# Substitutions in a minibinder against an Actinomycetota DNA methyltransferase

The binder covered a mostly helical surface of a DNA methyltransferase from Actinomycetota. This surface included a stretch containing serines and tryptophans, a set of nonpolar leucine, valine and proline side chains, and acidic residues near both ends of the chain.

Target sequence: MRDPSVRDERVLAVVSLVPPGNLVSYGDIAELLGECGFSCTARQVARALSEFGSSVPWWRVVQSGGTLAEQVLARARESLAAEGVVTDGRRVDLKGRRWHPDLDEVRAALAGSGLL

The starting design was a 93-residue minibinder that met this surface mainly through its first and fourth helices.

Starting sequence: LHILFFIRLYYRLRREVRERGSASREEVEEEKRAFLRDVARSDKTEEQKREIARLAREVFRHLAREFFGLGEERLSERIQAFARLFEAMRRAQ

A model of the two together, with the target as the first chain:
């Protein structure tokens, strides 16, 4: 297992800010980082969470359209249910629960973590 | 007080196990004392300090179980403990 890069750490920091009961897509995380000045793709977000997600609320990050990844469905459903988020098969209400942070809040969290 | 403290601590402990066969219990206890000292010195309200300290102790208990206990640590319970702590820290900013 490799160590997290600075990009991995930025992804993990932003995912850690998603409030309970809220959801984002992998693309949403990449877009937030891009708006903070850090190039990042949805694939890089997915890779960071696949390799290092066991320390962050990864179940709040879903595929576009609100689809949960197959290999984590049972564990994600359990964690989402604890937050009052209902799953329908592999789908959740991403549109209704989408996290819309103040960009200054995201920047402040990255600054406080030394990731600017 | 920042969220990467716990993320970095977790992956440092994973690296220590990989490279040395075990993680140091004394290092984890020292990190716990340092974090709780920083909470006590912070500009948070007393109620916020109490809640963050309580949730941080829960996280450290899970880390101790994962890295120093014989029994199983359920991954969902540890991640939920991290998530509750991070939410309390976010609200206190």
């Amino acid at each position: 297992m490799r160590d997290p890069s600075v990009r991995d750490e930025r992804v993990l920091a932003v995912v850690s800010l998603v409030p309970p009961g809220n959801l984002v897509s992998y693309g949403d995380i990449a877009e937030l980082l891009g708006e903070c000045g850090f190039s990042c793709t949805a694939r890089q977000v997915a890779r960071a969470l696949s390799e290092f997600g066991s320390s962050v609320p990864w179940w709040r990050v879903v595929q576009s359209g609100g689809t949960l990844a197959e290999q984590v469905l049972a564990r994600a459903r359990e964690s989402l249910a604890a937050e009052g988020v209902v799953t329908d098969g592999r789908r959740v209400d991403l549109k209704g629960r989408r996290w819309h942070p103040d960009l200054d809040e995201v920047r402040a969290a990255l600054a406080g973590s030394g990731l600017l | 007080l920042h969220i990467l403290f716990f993320i970095r601590l977790y992956y440092r402990l994973r690296r220590e196990v990989r490279e040395r066969g075990s993680a140091s219990r004394e290092e984890v206890e020292e990190e716990k004392r340092a974090f709780l000292r920083d909470v006590a010195r912070s500009d948070k309200t007393e109620e916020q300090k109490r809640e963050i300290a309580r949730l941080a102790r829960e996280v450290f208990r899970h880390l101790a179980r994962e890295f120093f206990g014989l029994g199983e640590e359920r991954l969902s319970e540890r991640i939920q403990a991290f998530a509750r702590l991070f939410e309390a820290m976010r609200r206190a900013q």

All structures and effects on binding described here were computational predictions, and none was measured. Each candidate was built from, and compared with, the best design up to that point, called the reference.

1. G69A was predicted to destabilize the complex severely. The binder's Gly69 lay in a loop with no lasting target contact, yet the alanine version could not be placed reliably on the target. Glycine allows backbone angles that are costly for other residues, so the loop may have needed that freedom.

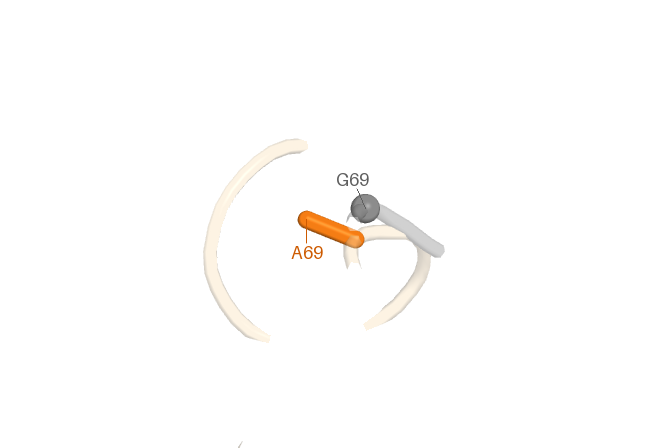
G69A laid onto the earlier design's pose, with the old residue gray and the new one orange; target residues, blue in other close-ups, are too distant to appear. Throughout, dashed lines are the polar contacts of just the one model drawn; some don't hold up in repeat predictions, and the text doesn't count them.

2. I79H gave much higher predicted affinity. In helix 4, Ile79 had rested against the target's Ser54 and Trp59. Histidine lay against both Trp58 and Trp59 and hydrogen-bonded to Trp58 and the Ser54 backbone. Nearby, the binder's Arg78 gained a hydrogen bond to Ser54, while its Gln80 drew away from Trp59. A flat ring with polar nitrogens probably suited a site offering both aromatic surface and hydrogen-bond partners. This candidate became the reference.

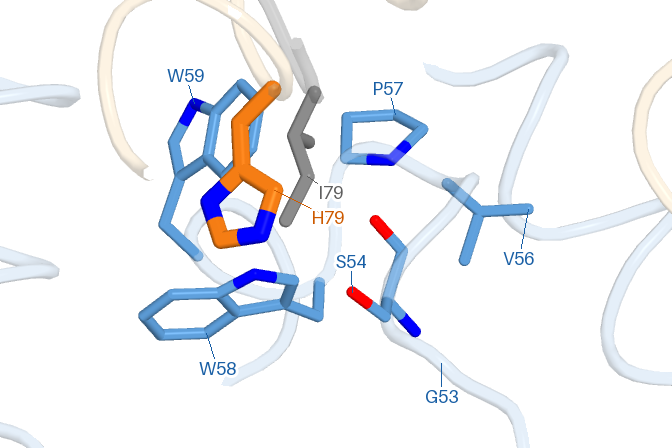
I79H with target Ser54, Trp58 and Trp59.

3. With A83L, predicted affinity was far lower. Ala83 in helix 4 had touched the target's Trp59, and leucine also reached Ser55, Val56 and Pro57. The binder shifted, gaining contacts such as a salt bridge from Glu87 to target Arg60, but its Ile7, Tyr10 and Arg78 lost interactions with target Val56, Ser55 and the Ser54 backbone, respectively. The extra bulk seems to have pushed the binder out of a better fit.

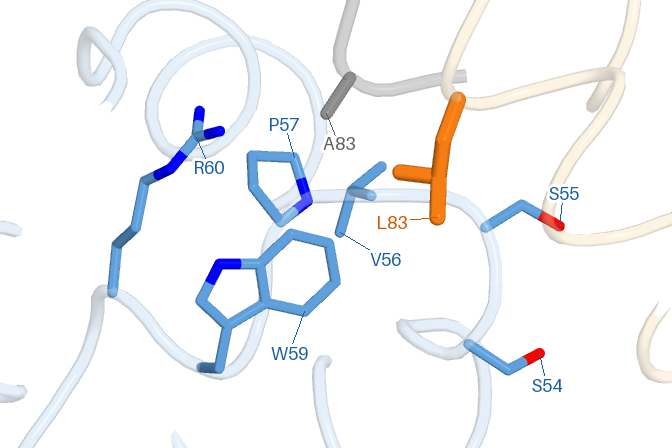
A83L with target Ser55, Val56, Pro57 and Trp59.

4. Y11F+E87M was predicted to destabilize the complex greatly. In the reference, Tyr11 in helix 1 touched the target's Pro4, and Glu87 in helix 4 touched its Pro20. Both substitutions removed polar groups, and no dependable binding arrangement emerged. This candidate alone could not separate their effects.

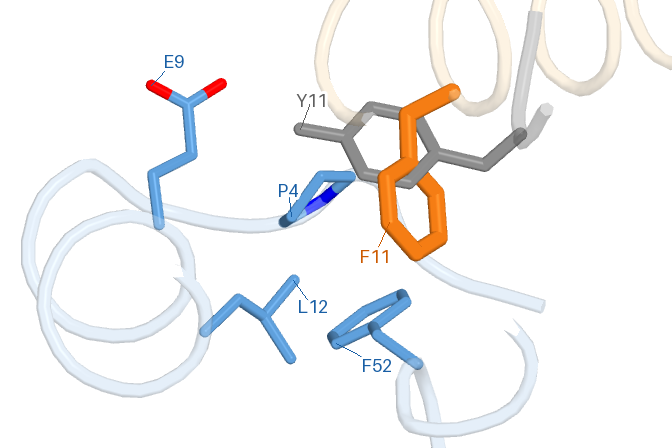
Y11F with target Pro4, Glu9, Leu12 and Phe52.

5. Y11F+V28T had much lower predicted affinity. Val28 in helix 2 had no regular target contact, whereas Tyr11 lay against target Pro4. The binder's placement became uncertain, perhaps from losing the tyrosine hydroxyl, although the more polar threonine could also have disturbed the fold.

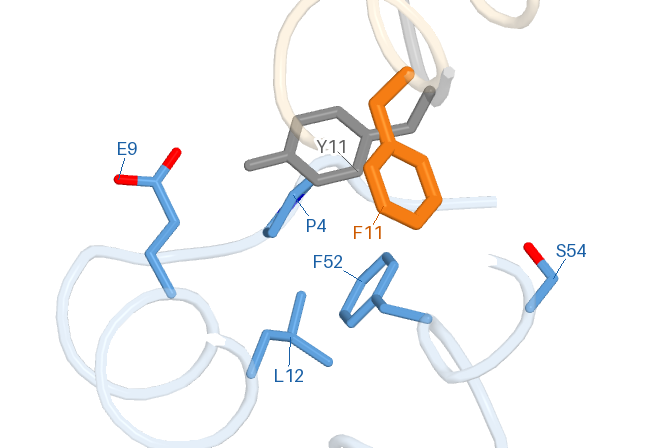
Y11F with target Pro4, Phe52 and Ser54.

6. For Y11F+L70S, predicted affinity fell steeply. Leu70 was a binder loop residue without a persistent target partner, and again no reliable complex was modelled. The recurrence of Y11F suggested that phenylalanine was a poor replacement beside target Pro4, but that substitution had not been isolated.

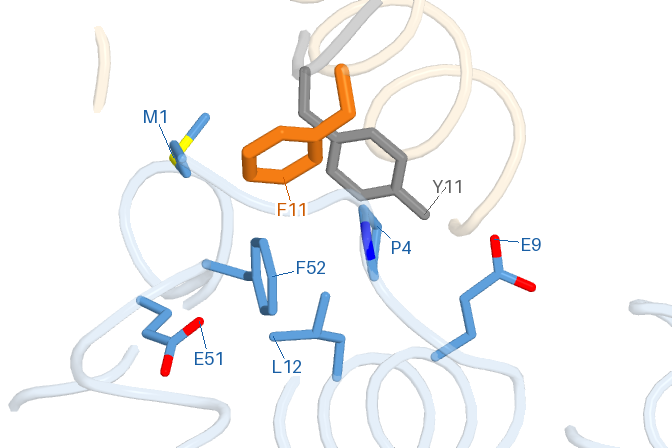
Y11F with target Met1, Pro4, Glu51 and Phe52.

7. E87M alone was predicted to destabilize the complex strongly. Glu87 had lain against target Pro20, and methionine left the binder without a trustworthy placement. That contact does not explain so large an effect, though the charge may have suited a partly exposed position. E87M could therefore have accounted for candidate 4 by itself.

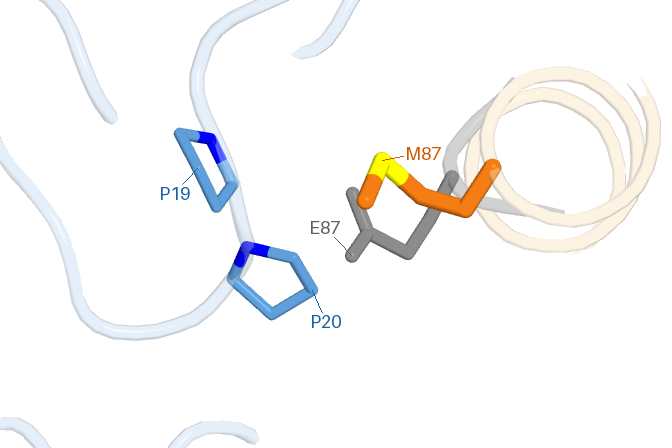
E87M with target Pro19 and Pro20.

8. E73D lowered predicted affinity sharply. Neither glutamate nor the shorter aspartate engaged the target consistently from this binder loop. Elsewhere, the binder's Leu4 lost contact with target Glu9, and its Arg78 lost a hydrogen bond to Ser54. The effect was presumably indirect, perhaps through the way the loop positioned helix 4.

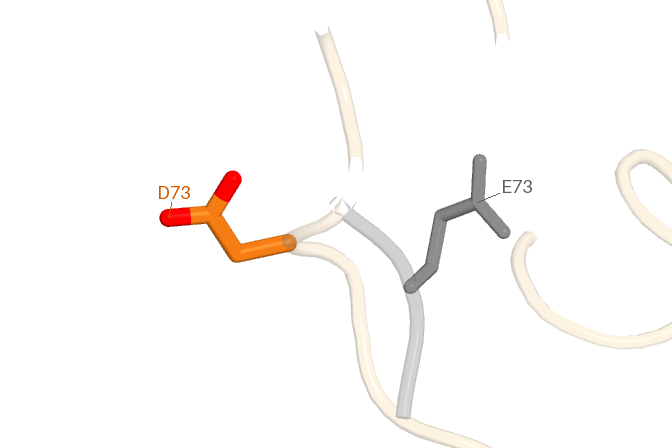
E73D with the old binder laid onto the new pose and no target residue near enough to draw.

9. Y11W+Q80L was predicted to stabilize the complex. Where Tyr11 had touched target Pro4, tryptophan spread across Met1, Pro4, Phe52, Ser54 and Ser55, with hydrogen bonds to Ser55 and the Phe52 backbone. In helix 4, Gln80 had only grazed target Trp59, Ser79, Ala82 and Glu83, and leucine grazed just Trp59. The binder's His79 lost its bond to the Ser54 backbone. A broad ring with a hydrogen-bond donor plausibly helped at position 11, although the substitutions were not tested apart. Both entered the reference.

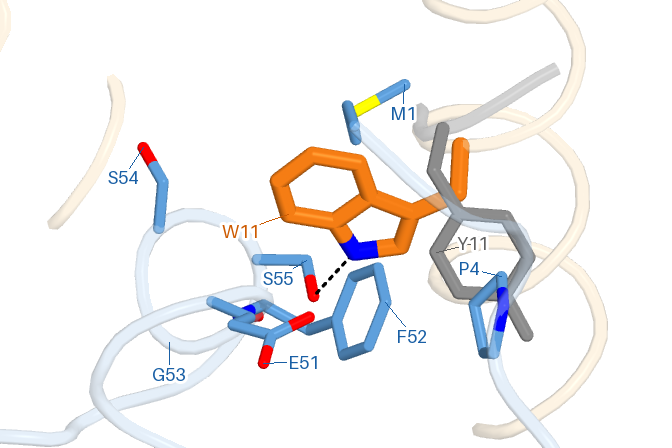
Y11W with target Met1, Pro4, Phe52, Ser54 and Ser55.

10. I3K+R18V brought a large drop in predicted affinity. In helix 1, Ile3 had contacted target Ser16, while Arg18 lay against Met1, hydrogen-bonded to its backbone and formed a salt bridge with Asp3. The candidate had no convincing bound position. Valine cannot supply arginine's polar interactions, but the new charge at position 3 may also have contributed.

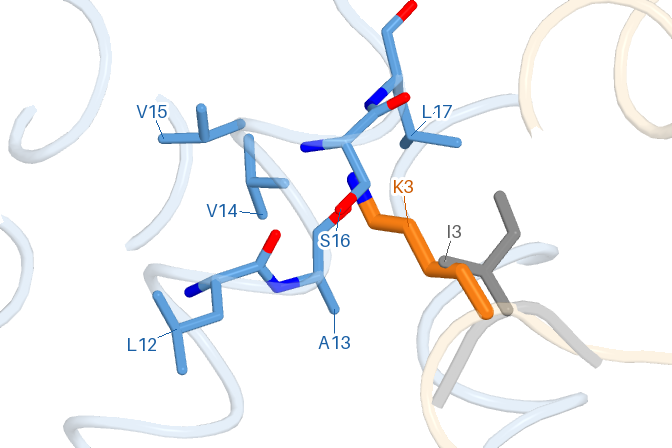
I3K laid onto the earlier design's pose, with target Leu12, Ala13, Ser16 and Leu17.

11. R78L+F86Y, both in helix 4, was predicted to destabilize the complex markedly. Leucine gave up Arg78's hydrogen bonds to target Ser54. Tyrosine kept Phe86's contact with target Ser16, reached Val56 and Pro57, and bonded to the Ser55 backbone. The binder's Trp11 stopped resting on Ser55, and its His79 switched its Ser54 bond to the backbone. The losses around these serines may have outweighed tyrosine's gains, though either substitution could have been responsible.

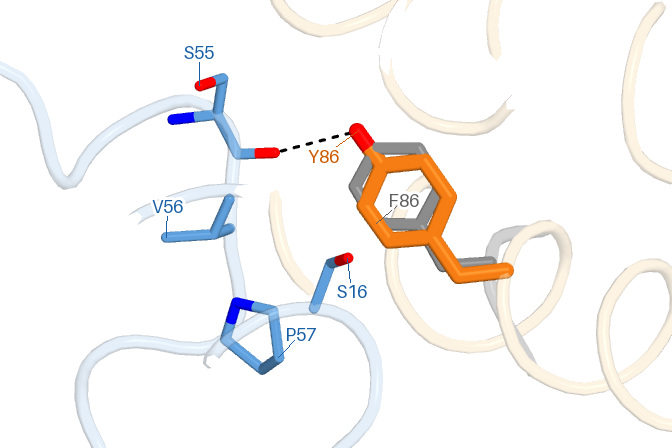
F86Y with target Ser16, Ser55, Val56 and Pro57.

12. With I3A+L80Q, predicted affinity was much higher. Alanine only brushed target Ser16, where Ile3 had made firmer contact, and the restored Gln80 again skimmed target Trp59, Ser79, Ala82 and Glu83. The binder's Glu87 gained contact with Pro19, while its His2 left Gly112. These small changes do not readily explain the gain. Alanine may have favored the start of helix 1, or glutamine may have suited an exposed edge. This candidate became the reference.

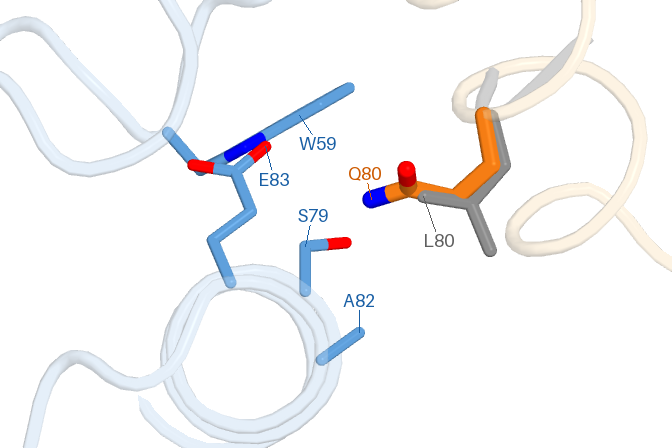
L80Q with target Trp59, Ser79, Ala82 and Glu83.

13. R14Q+F82L was predicted to destabilize the complex substantially. Arg14 in helix 1 had made glancing contact with target Met1, and glutamine instead hydrogen-bonded to Ser54. In helix 4, leucine retained Phe82's contact with target Ser55. However, the binder's Trp11 lost its Ser54 contact and Ser55 hydrogen bond, and its Arg8 no longer lay against Glu9. Either substitution might have unsettled the tryptophan.

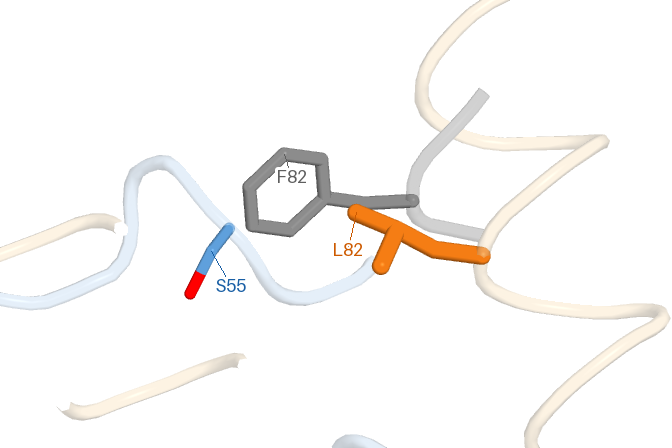
F82L with target Ser55.

14. Predicted affinity for W11F+E87M was far lower. The reference had Trp11 spread over its target patch and bonded to Ser55, and Glu87 against target Pro19 and Pro20, whereas the candidate could not be positioned with any certainty. Phenylalanine is smaller than tryptophan and lacks its donor, but E87M had already been damaging alone, so this said little about position 11.

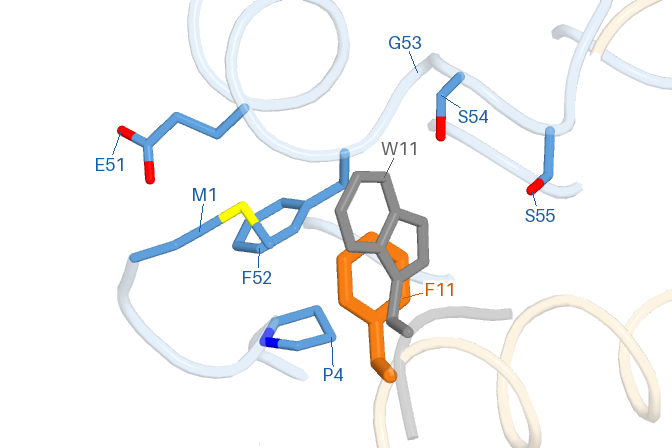
W11F with target Met1, Pro4, Phe52, Ser54 and Ser55.

15. R14E lowered predicted affinity. The faint contact with target Met1 disappeared, the binder's Trp11 lost Met1 and Ser54, and its Arg8 eased away from Glu9. New contacts, including a hydrogen bond from binder Gln80 to target Glu83, did not compensate. As in candidate 13, replacing Arg14 coincided with a poorer tryptophan fit, suggesting a supporting role for the arginine.

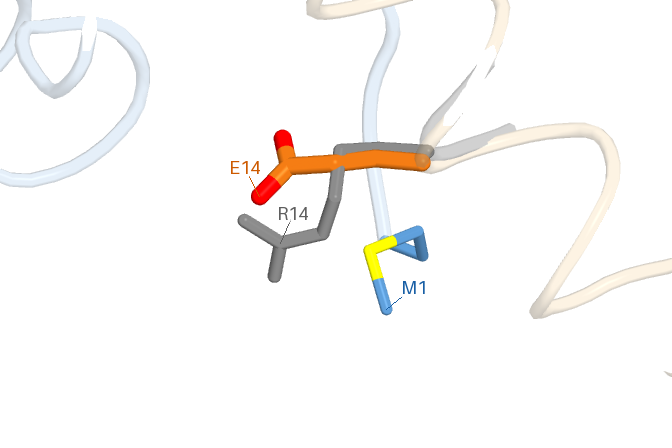
R14E with target Met1.

16. R90N was predicted to destabilize the complex by a wide margin. Arg90 in helix 4 had lain along target Leu17 and formed a salt bridge with Glu105. Asparagine bonded to the Ser16 backbone instead, while binder Trp11 and Glu87 lost packing against Ser55 and Pro19, respectively. A short, neutral side chain apparently could not replace arginine's reach and charge.

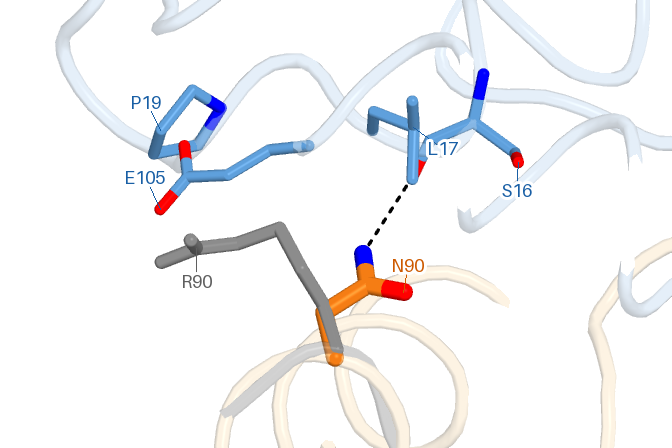
R90N with target Ser16, Leu17, Pro19 and Glu105.

17. H79F+E87I left predicted affinity much lower. His79 had nestled against target Ser54, Trp58 and Trp59, hydrogen-bonding to Ser54 and Trp58, and Glu87 had met Pro19 and Pro20. With both made nonpolar, the binding geometry became unreliable. Phenylalanine's ring cannot form histidine's hydrogen bonds, but position 87 was already known to be sensitive, so the cause remained unresolved.

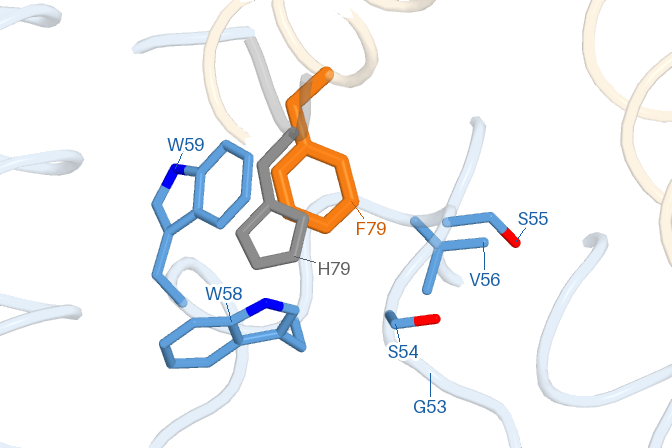
H79F with target Ser54, Trp58 and Trp59.

The best design overall was candidate 12, which carried I3A+Y11W+I79H relative to the start, position 80 having returned to glutamine. Its interface was modelled with confidence, and its predicted affinity was far higher than that of the starting design.

Final sequence: LHALFFIRLYWRLRREVRERGSASREEVEEEKRAFLRDVARSDKTEEQKREIARLAREVFRHLAREFFGLGEERLSERHQAFARLFEAMRRAQ

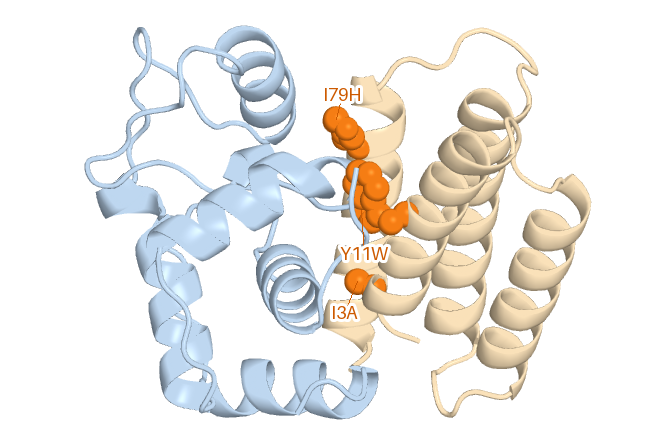
The whole final complex, with the target pale blue, the binder pale orange and the side chains that differ from the start as orange spheres.

Against this target, the predictions favored rings that can also form hydrogen bonds. The clearest case was histidine at binder position 79, facing target Ser54, Trp58 and Trp59. Tryptophan at 11, spanning target Met1, Pro4, Phe52, Ser54 and Ser55, appeared to follow the same pattern, although it improved the design only as part of a pair, as did Ala3 and Gln80.

Around these rings, the favored binder used arginines to reach polar target groups: Arg8 to Glu9, Arg15 and Arg18 to Asp3, Arg78 to Ser54, and Arg90 to Glu105. Its Leu4, Ile7, Phe82 and Phe86 supplied nonpolar packing. The predictions argued against added bulk at binder position 83, a nonpolar replacement for Glu87, a short neutral residue at 90, a negative charge at 14 and, less certainly, phenylalanine at 11 or 79. They also favored keeping the binder's loop residues Gly69 and Glu73, where even conservative substitutions away from the interface were costly.